# Side-chain changes in a minibinder against a Fusobacterium POTRA domain

A surface that mixes exposed backbone, charged groups and aliphatic side chains poses a problem of compensation: a binder must replace the water it strips from polar atoms while fitting closely against the nonpolar ones. The POTRA domain-containing protein from Fusobacterium presented such a surface to a 78-residue minibinder. All structures and binding outcomes described here came from computation, not experiment.

Target sequence: DNLIRNQNFSMPKNNEDNGQKNLILNVNSIVLEGNTIFEDFQIDAILRKYIGKNKNIYALINELENKYIERGYVTTKVGLNTEKSDFENGNISLFVLEGKIDKVFYDGKENKFKTFITFPQRENNILNIRDLDQGIDNLGDNSKMDIKASDKNEY

Starting binder sequence: MTPEEAEEVFEKAMEKFEELLKENPGKPVIMYQEINGYVVKMYRIKGVSDEESIRINEKKFREVVDIVKKELEEEENQ

Structure prediction before any mutation:
Amino acid sequence: DNLIRNQNFSMPKNNEDNGQKNLILNVNSIVLEGNTIFEDFQIDAILRKYIGKNKNIYALINELENKYIERGYVTTKVGLNTEKSDFENGNISLFVLEGKIDKVFYDGKENKFKTFITFPQRENNILNIRDLDQGIDNLGDNSKMDIKASDKNEY
Amino acid sequence: MTPEEAEEVFEKAMEKFEELLKENPGKPVIMYQEINGYVVKMYRIKGVSDEESIRINEKKFREVVDIVKKELEEEENQ
């Protein structure tokens, strides 16, 4: 479970100073599952760069995650689907988990009224830190807020 | 066929193939594949393995290449 507090927010760090997690191979194809946030054209330039000889797949994953984070989608994870990927032939399958708001706790308890004020949008409850900042302002009280975000678990 | 002629054929084929993809209903899973040194955008085919999708899409793209080659030949002969 991903838990987010309204003034103490930490993101998973990229500690790939391994240095540098590398998975370098000749890439024939890339499939990206689970993206609902971005239109194709917003991602095309990133994906196309990683087709061809001697491409680093972990660099691709990092660049994709950074794009989501730059737009405020700080609970997004991009991963390599090793079961669907064929590394020998360069056919790479990636997935995106777009963290959705599951439960919100105010001083340790759920509160439907405060949740409605904080997060008035009901569709695609994907957590965005800019929406959260606005929701905190709308609520206007000193409640301690804890947010549980869920992963998309089918791909 | 010269490299310049091949490039023209493949660029036109990529344009035509992408237009055909836009006519496909639903929300396709984006896929990119290298074919003859070109990066071609395509769909994952629902209901088959990704390996089979790659083969089917490559076959369809090469059919478009053949169509483009034939169209260019017909223009020259008119």
């Amino acid at each position: 479970d991903n838990l987010i507090r309204n003034q103490n927010f930490s993101m998973p760090k990229n500690n790939e100073d391994n240095g540098q997690k590398n998975l370098i191979l000749n890439v024939n194809s890339i499939v990206l599952e689970g993206n609902t946030i971005f239109e194709d054209f917003q991602i095309d330039a990133i994906l196309r760069k990683y087709i061809g000889k001697n491409k680093n797949i972990y660099a691709l994953i990092n660049e994709l995650e950074n794009k989501y984070i730059e737009r405020g989608y700080v609970t997004t994870k991009v991963g390599l689907n090793t079961e669907k990927s064929d590394f020998e032939n360069g056919n790479i399958s990636l997935f995106v988990l777009e963290g959705k708001i599951d439960k919100v706790f105010y001083d340790g308890k759920e509160n439907k009224f405060k949740t409605f004020i904080t997060f008035p949008q009901r569709e695609n409850n994907i957590l965005n830190i800019r929406d959260l900042d606005q929701g905190i302002d709308n609520l206007g009280d000193n409640s301690k807020m804890d947010i549980k975000a869920s992963d998309k678990n089918e791909y | 066929m010269t490299p310049e002629e091949a490039e023209e054929v493949f660029e036109k084929a990529m344009e035509k193939f992408e237009e055909l993809l836009k006519e496909n209903p639903g929300k396709p899973v984006i896929m990119y594949q290298e074919i003859n040194g070109y990066v071609v955008k395509m769909y994952r085919i629902k209901g088959v393995s990704d390996e089979e999708s790659i083969r089917i899409n490559e076959k369809k793209f090469r059919e478009v290449v053949d169509i483009v080659k034939k169209e260019l030949e017909e223009e020259e002969n008119q």

The starting design could not be placed reliably on the target. Each trial was compared with the parent, meaning the best design up to that point. Changes always refer to the binder and were carried forward only where stated.

## The binder's strands and first helix

In trial 1, I30Y+E34M was expected to lower affinity for the target. Both changes lay in strand 1, where an aromatic ring replaced a branched side chain and a thioether replaced a carboxylate. Neither parent nor variant had a well-defined binding mode, so contacts offered no explanation.

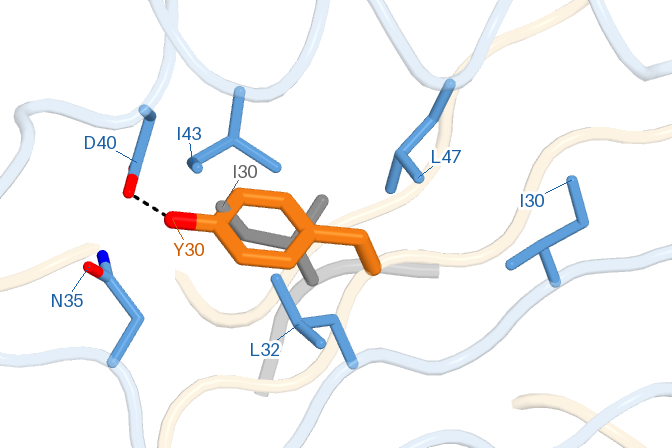
I30Y near target Ile30, Leu32, Asp40, Ile43 and Leu47; in the close-ups, old side chains are gray, new ones orange and target residues blue. Here and below, any dashes link polar atoms that lie close in one sampled model; the text follows the consensus of the predictions, so the two can differ.

In trial 2, the M31K+R44K variant's predicted affinity decreased. The changes put a charge in place of Met31 in strand 1 and exchanged one basic residue for another in a loop. The binder's placement remained uncertain, and no interaction could be held responsible.

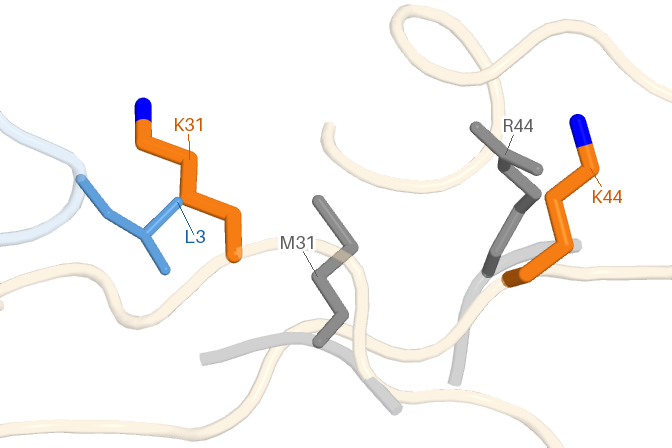
M31K+R44K with target Leu3, the old binder superimposed on the new pose.

In trial 3, E34L+V39R was judged likely to be detrimental to binding. Strand 1 lost an acidic side chain and strand 2 gained a basic one, yet this more positive binder also found no dependable position on the target.

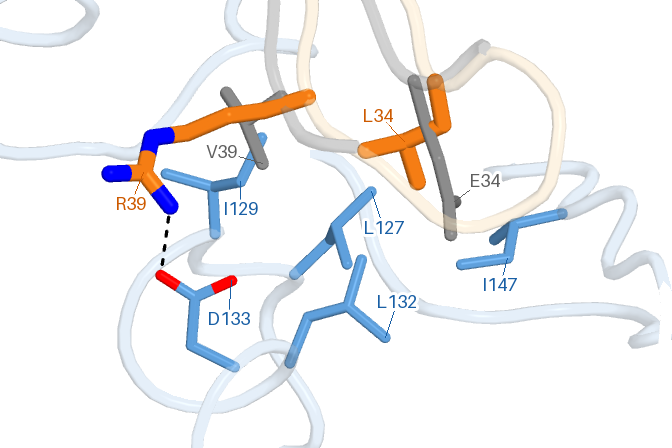
E34L+V39R near target Leu127, Ile129, Leu132, Asp133 and Ile147, the old binder superimposed on the new pose.

In trial 4, the E18K+Y43K variant was predicted to be by far the stronger binder, and it became the parent. A defined complex now appeared. Binder Lys43, in strand 2, lay against target Asp40 and formed a salt bridge that tyrosine could not have made. Lys18, in helix 1, had no persistent partner. The new ion pair plausibly helped to orient the binder, although the two changes were not tested separately.

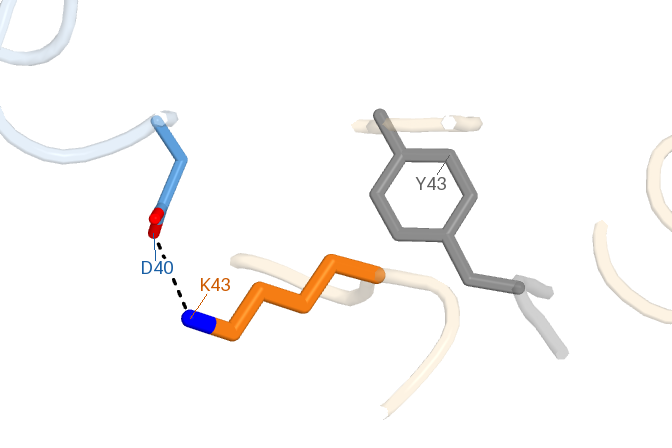
Y43K beside target Asp40, the old binder superimposed on the new pose.

## The loops and the target's helical face

In trial 5, modelled binding with K27M+K46N worsened sharply. In the parent, binder Lys27 had donated a hydrogen bond to the backbone of target Glu154, and binder Lys46 had paired with target Glu39. Methionine has no side-chain donor and asparagine no charge, which may explain why altering these two loop residues left no well-defined complex.

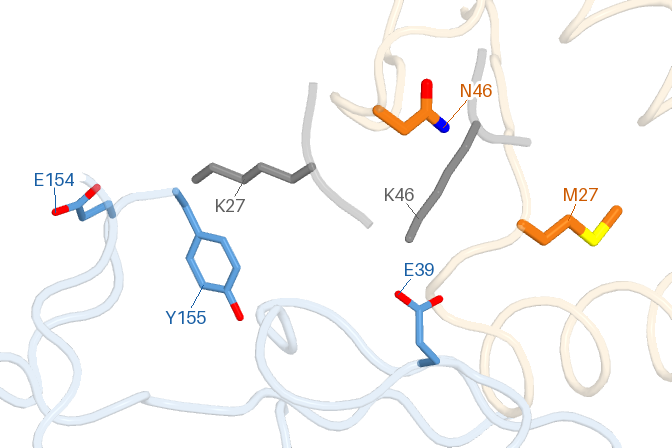
K27M+K46N near target Glu39, Glu154 and Tyr155, the variant superimposed on the earlier design's pose.

In trial 6, K27Y+Y32L was expected to lower affinity greatly. Binder Tyr32, in strand 1, had made a backbone hydrogen bond with target Ile30, hydrogen-bonded to target Asp44 and rested against target Asp44, Leu47, Arg48 and Ile51. Leucine lacks both the broad ring and the hydroxyl suited to this mixed surface. The variant could not be placed reliably, though the simultaneous loss of binder Lys27 may have contributed.

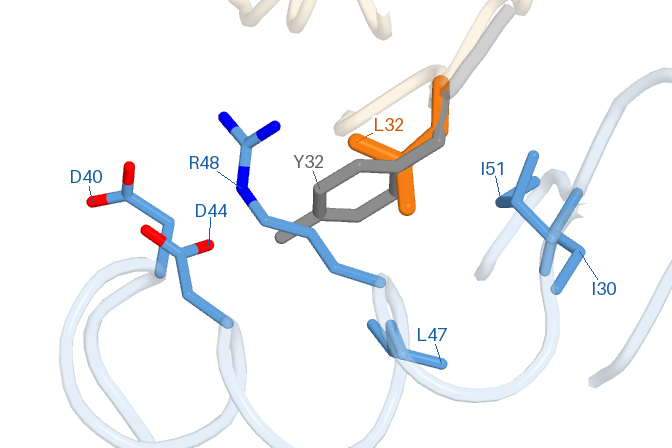
Y32L near target Ile30, Asp44, Leu47, Arg48 and Ile51, the variant superimposed on the earlier design's pose.

In trial 7, the P28L+K41L variant's predicted affinity decreased steeply. Binder Pro28, in a loop, had sat against target Thr36. Binder Lys41, in strand 2, had formed salt bridges with target Asp40 and Asp44, despite the like charge of target Arg48 nearby. The defined binding mode disappeared, perhaps because leucine could neither restrain the loop as proline does nor compensate the carboxylates.

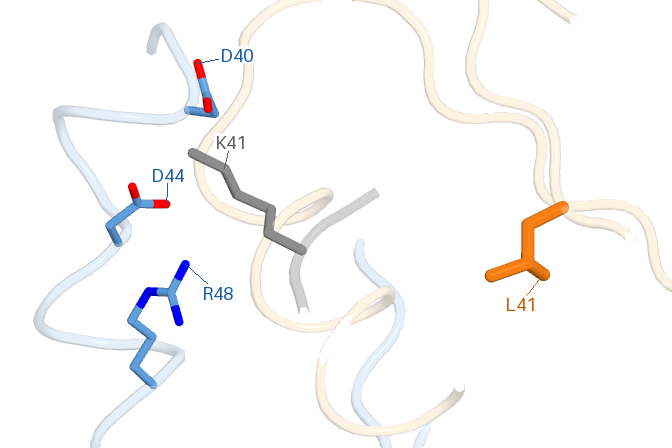
K41L near target Asp40, Asp44 and Arg48, the variant superimposed on the earlier design's pose.

In trial 8, E11K+K43I was judged likely to be highly detrimental to binding. Binder position 11, in helix 1, had no lasting target contact before or after. Binder Ile43 only grazed target Asp40, where lysine had formed a salt bridge, and binder Lys41 no longer packed against target Asp44. Although the binder's net charge rose, it had lost a well-placed cation, suggesting that location mattered more than total charge.

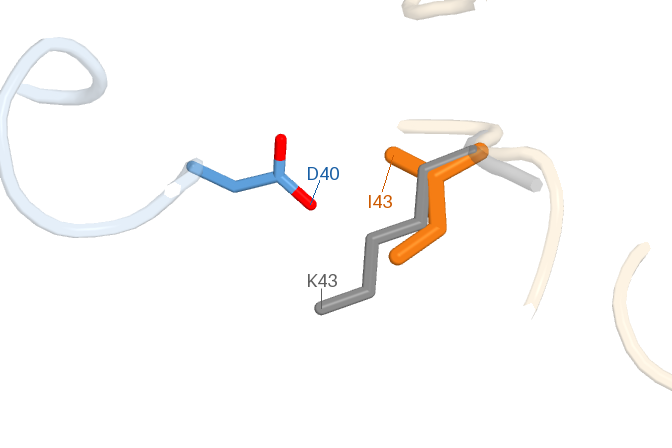
K43I beside target Asp40.

## The strand edge and its flanking residues

In trial 9, the E23Q+N24R variant was predicted to be much the weaker binder. Binder Glu23, in helix 1, had paired with target Lys84 while lying close to the like-charged target Glu33. Binder Asn24, in the following loop, had only brushed target Glu33 and Tyr155. No reliable complex remained, so any relief of repulsion apparently failed to offset the lost ion pair or the bulk of arginine.

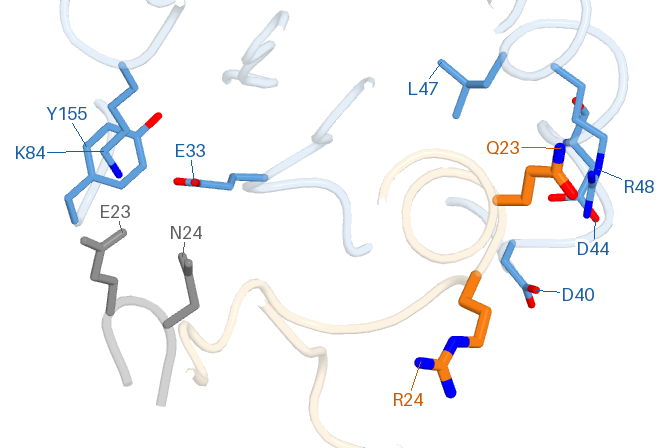
E23Q+N24R with target residues including Glu33, Lys84 and Tyr155, the variant superimposed on the earlier design's pose.

In trial 10, computed binding with N24F+E34I worsened greatly. Binder Glu34 had made a backbone hydrogen bond with target Asn28 and packed against target Asn28 and Ile51. Isoleucine retains the same backbone groups, but the variant had no settled position. Either hydrophobic replacement, at the strand edge or at the lightly engaged binder Asn24, could have been responsible.

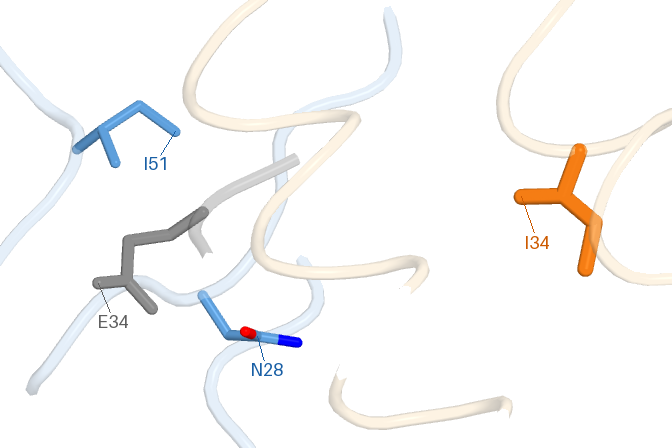
E34I near target Asn28 and Ile51, the variant superimposed on the earlier design's pose.

In trial 11, E34N+Y38R was expected to raise affinity, and both changes were carried forward. Binder Asn34 kept the backbone hydrogen bond to target Asn28 and the packing against target Asn28 and Ile51. Binder position 38, in strand 2, made no sustained contact as tyrosine or arginine. These unchanged contacts did not explain the gain.

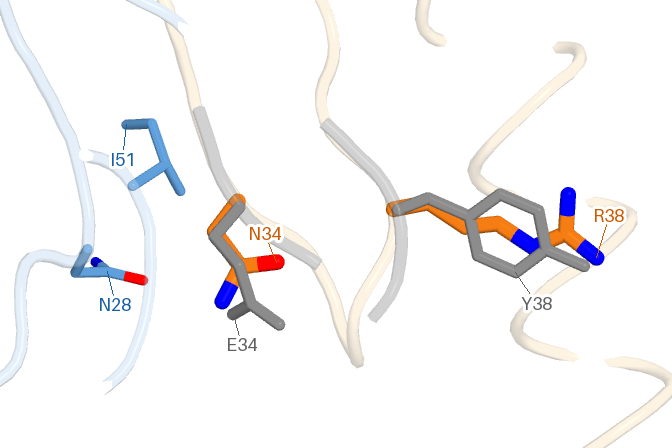
E34N+Y38R with target Asn28 and Ile51.

## The target's carboxylates and the binder's first strand

In trial 12, the K41R+K46L variant's predicted affinity decreased markedly. Binder Arg41 preserved the salt bridges to target Asp40 and Asp44, whereas binder Leu46 lost the pairing with target Glu39. Packing also changed elsewhere: binder Pro28 and Tyr32 gained target Asn35 and Ile43, respectively, while binder Leu20 and Ile30 lost target Glu33 and Asp40. The missing loop charge was a plausible cause, but arginine's effect was not isolated.

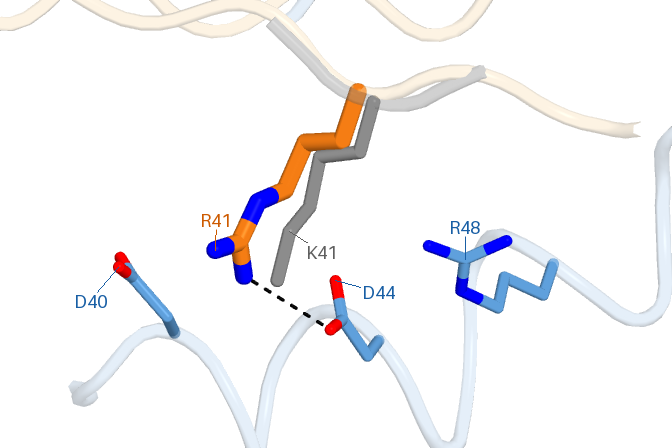
K41R near target Asp40, Asp44 and Arg48.

In trial 13, I30M+K46P was judged likely to be very detrimental to binding. Binder Met30 kept the backbone hydrogen bond with target Leu32 and reached further than isoleucine, adding target Ile43 and Leu47. Binder Pro46, however, gave up the salt bridge to target Glu39. The binder shifted: its Lys27 took over Glu39 and its Pro28 met target Gly34, while its Leu20 left target Val31 and Glu33. The extra hydrophobic packing evidently did not compensate.

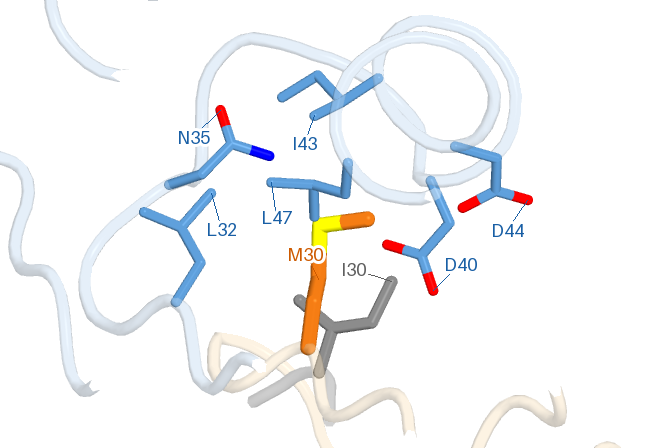
I30M near target Leu32, Asp40, Ile43 and Leu47.

In trial 14, the Y32H+Q33M variant was predicted to be a far weaker binder than the parent. Binder His32 retained the hydrogen bonds to target Ile30 and Asp44, but its smaller ring no longer packed against target Arg48 or Ile51. Binder Met33 lay against target Ser29, which glutamine had scarcely reached. Binder Asn34, Val39 and Lys41 also lost interactions with target Asn28, Ile51 and Asp40, respectively. As with leucine earlier, the result suggested that position 32 needed the full reach of tyrosine.

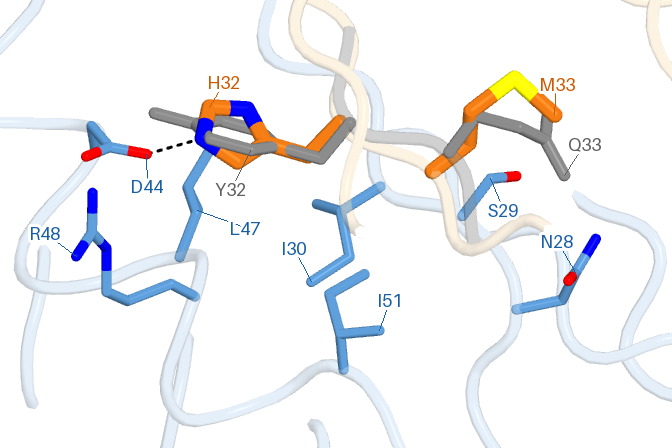
Y32H+Q33M near target Asn28, Ser29, Ile30, Asp44, Leu47, Arg48 and Ile51.

## The ends of the paired strand

In trial 15, modelled binding with N24Y+N34K worsened severely. In this parent, binder Asn24 had hydrogen-bonded to target Glu33, and binder Asn34 had paired with the backbone of target Asn28. With larger side chains at both positions, no dependable complex was obtained. Crowding was one possibility, as every replacement tried for Asn24 had been bulkier, but none had been tested alone.

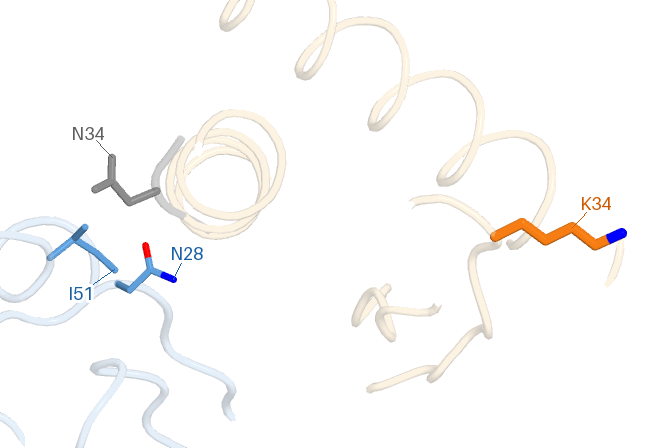
N34K near target Asn28 and Ile51, the variant superimposed on the earlier design's pose.

In trial 16, L20M+K41M was expected to lower affinity substantially. In helix 1, binder Met20 kept leucine's contact with target Val31 but not with target Glu33. Binder Met41 merely skimmed target Arg48, abandoning the salt bridges with target Asp40 and Asp44, and binder Lys46 lost target Glu39. Methionine approximates the shape of lysine without its charge, so unpaired carboxylates probably contributed.

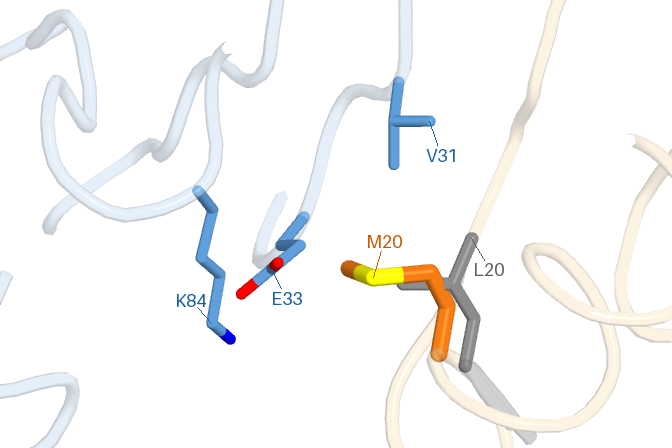
L20M near target Val31, Glu33 and Lys84.

In trial 17, the L20I+G26K variant's predicted affinity increased, and it replaced the parent. Binder Ile20 packed against target Val31 and Glu33 as leucine had. Binder Lys26 lay against target Tyr155, which glycine had not engaged. Nearby, binder Lys27 gained a salt bridge with target Glu33, and binder Pro28 a backbone hydrogen bond with target Gly34. This closer loop fit appeared to outweigh losses between binder Asn24 and target Glu33, and between binder Ile30 and Lys41 and target Asp40. Neither change could be credited alone.

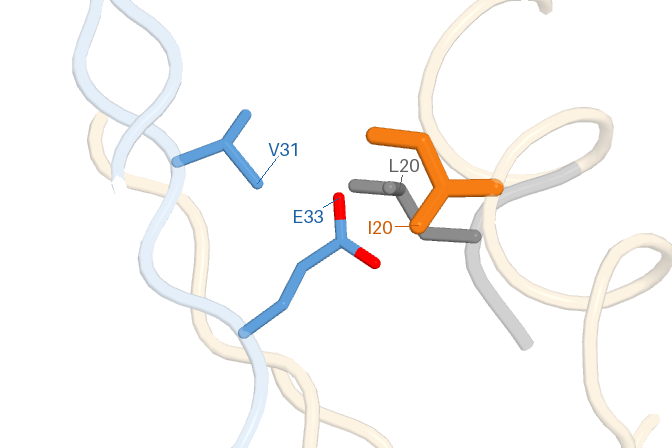
L20I beside target Val31 and Glu33.

## The assembled interface

The best design overall carried E18K+L20I+G26K+E34N+Y38R+Y43K. It was predicted to bind far better than the start, with a well-defined interface.

Final binder sequence: MTPEEAEEVFEKAMEKFKEILKENPKKPVIMYQNINGRVVKMKRIKGVSDEESIRINEKKFREVVDIVKKELEEEENQ

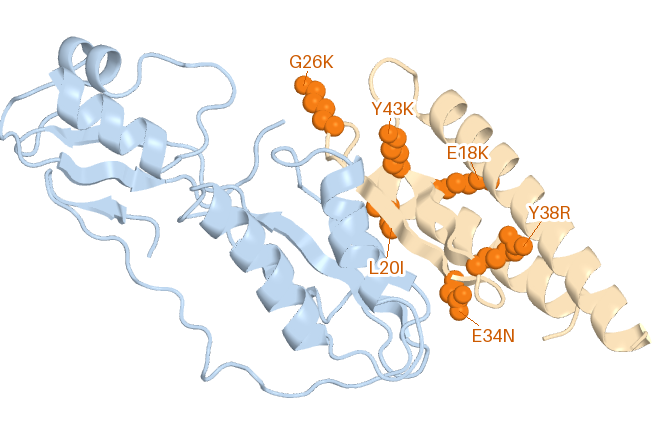
The whole final complex, with the target pale blue, the binder pale orange and side chains that differ from the start as orange spheres.

Because changes came in pairs, preferences at single positions remained inferences. The predictions favored an extended backbone pairing, in which binder Pro28, Ile30, Tyr32 and Asn34 hydrogen-bonded to target Gly34, Leu32, Ile30 and Asn28, respectively. At its center, they favored a large aromatic residue with a polar tip: binder Tyr32 spanned target Ile43, Leu47, Arg48 and Ile51 while hydrogen-bonding to Asp44. Binder Ile20 and Met31 supplied nonpolar cover for target Val31, and binder Val39 did so for target Ile51. Neutral amides at binder positions 33 and 34 suited target Asn28.

Around this core, the predictions favored precisely placed charges. Binder Lys41 and Lys43 met target Asp44 and Asp40, binder Lys27 met target Glu33, and binder Glu23 met target Lys84, while binder Lys26, Lys27 and Pro28 lay against target Tyr155. Binder Lys46 also appeared worth keeping, since every variant lacking it fared much worse, although its pairing with target Glu39 was not among the final contacts.

The predictions disfavored uncharged replacements for binder Lys27, Lys41, Lys43 and Lys46, smaller side chains at position 32, and bulky ones at position 24. Adding positive charge or hydrophobic surface without preserving these pairings was not expected to strengthen binding.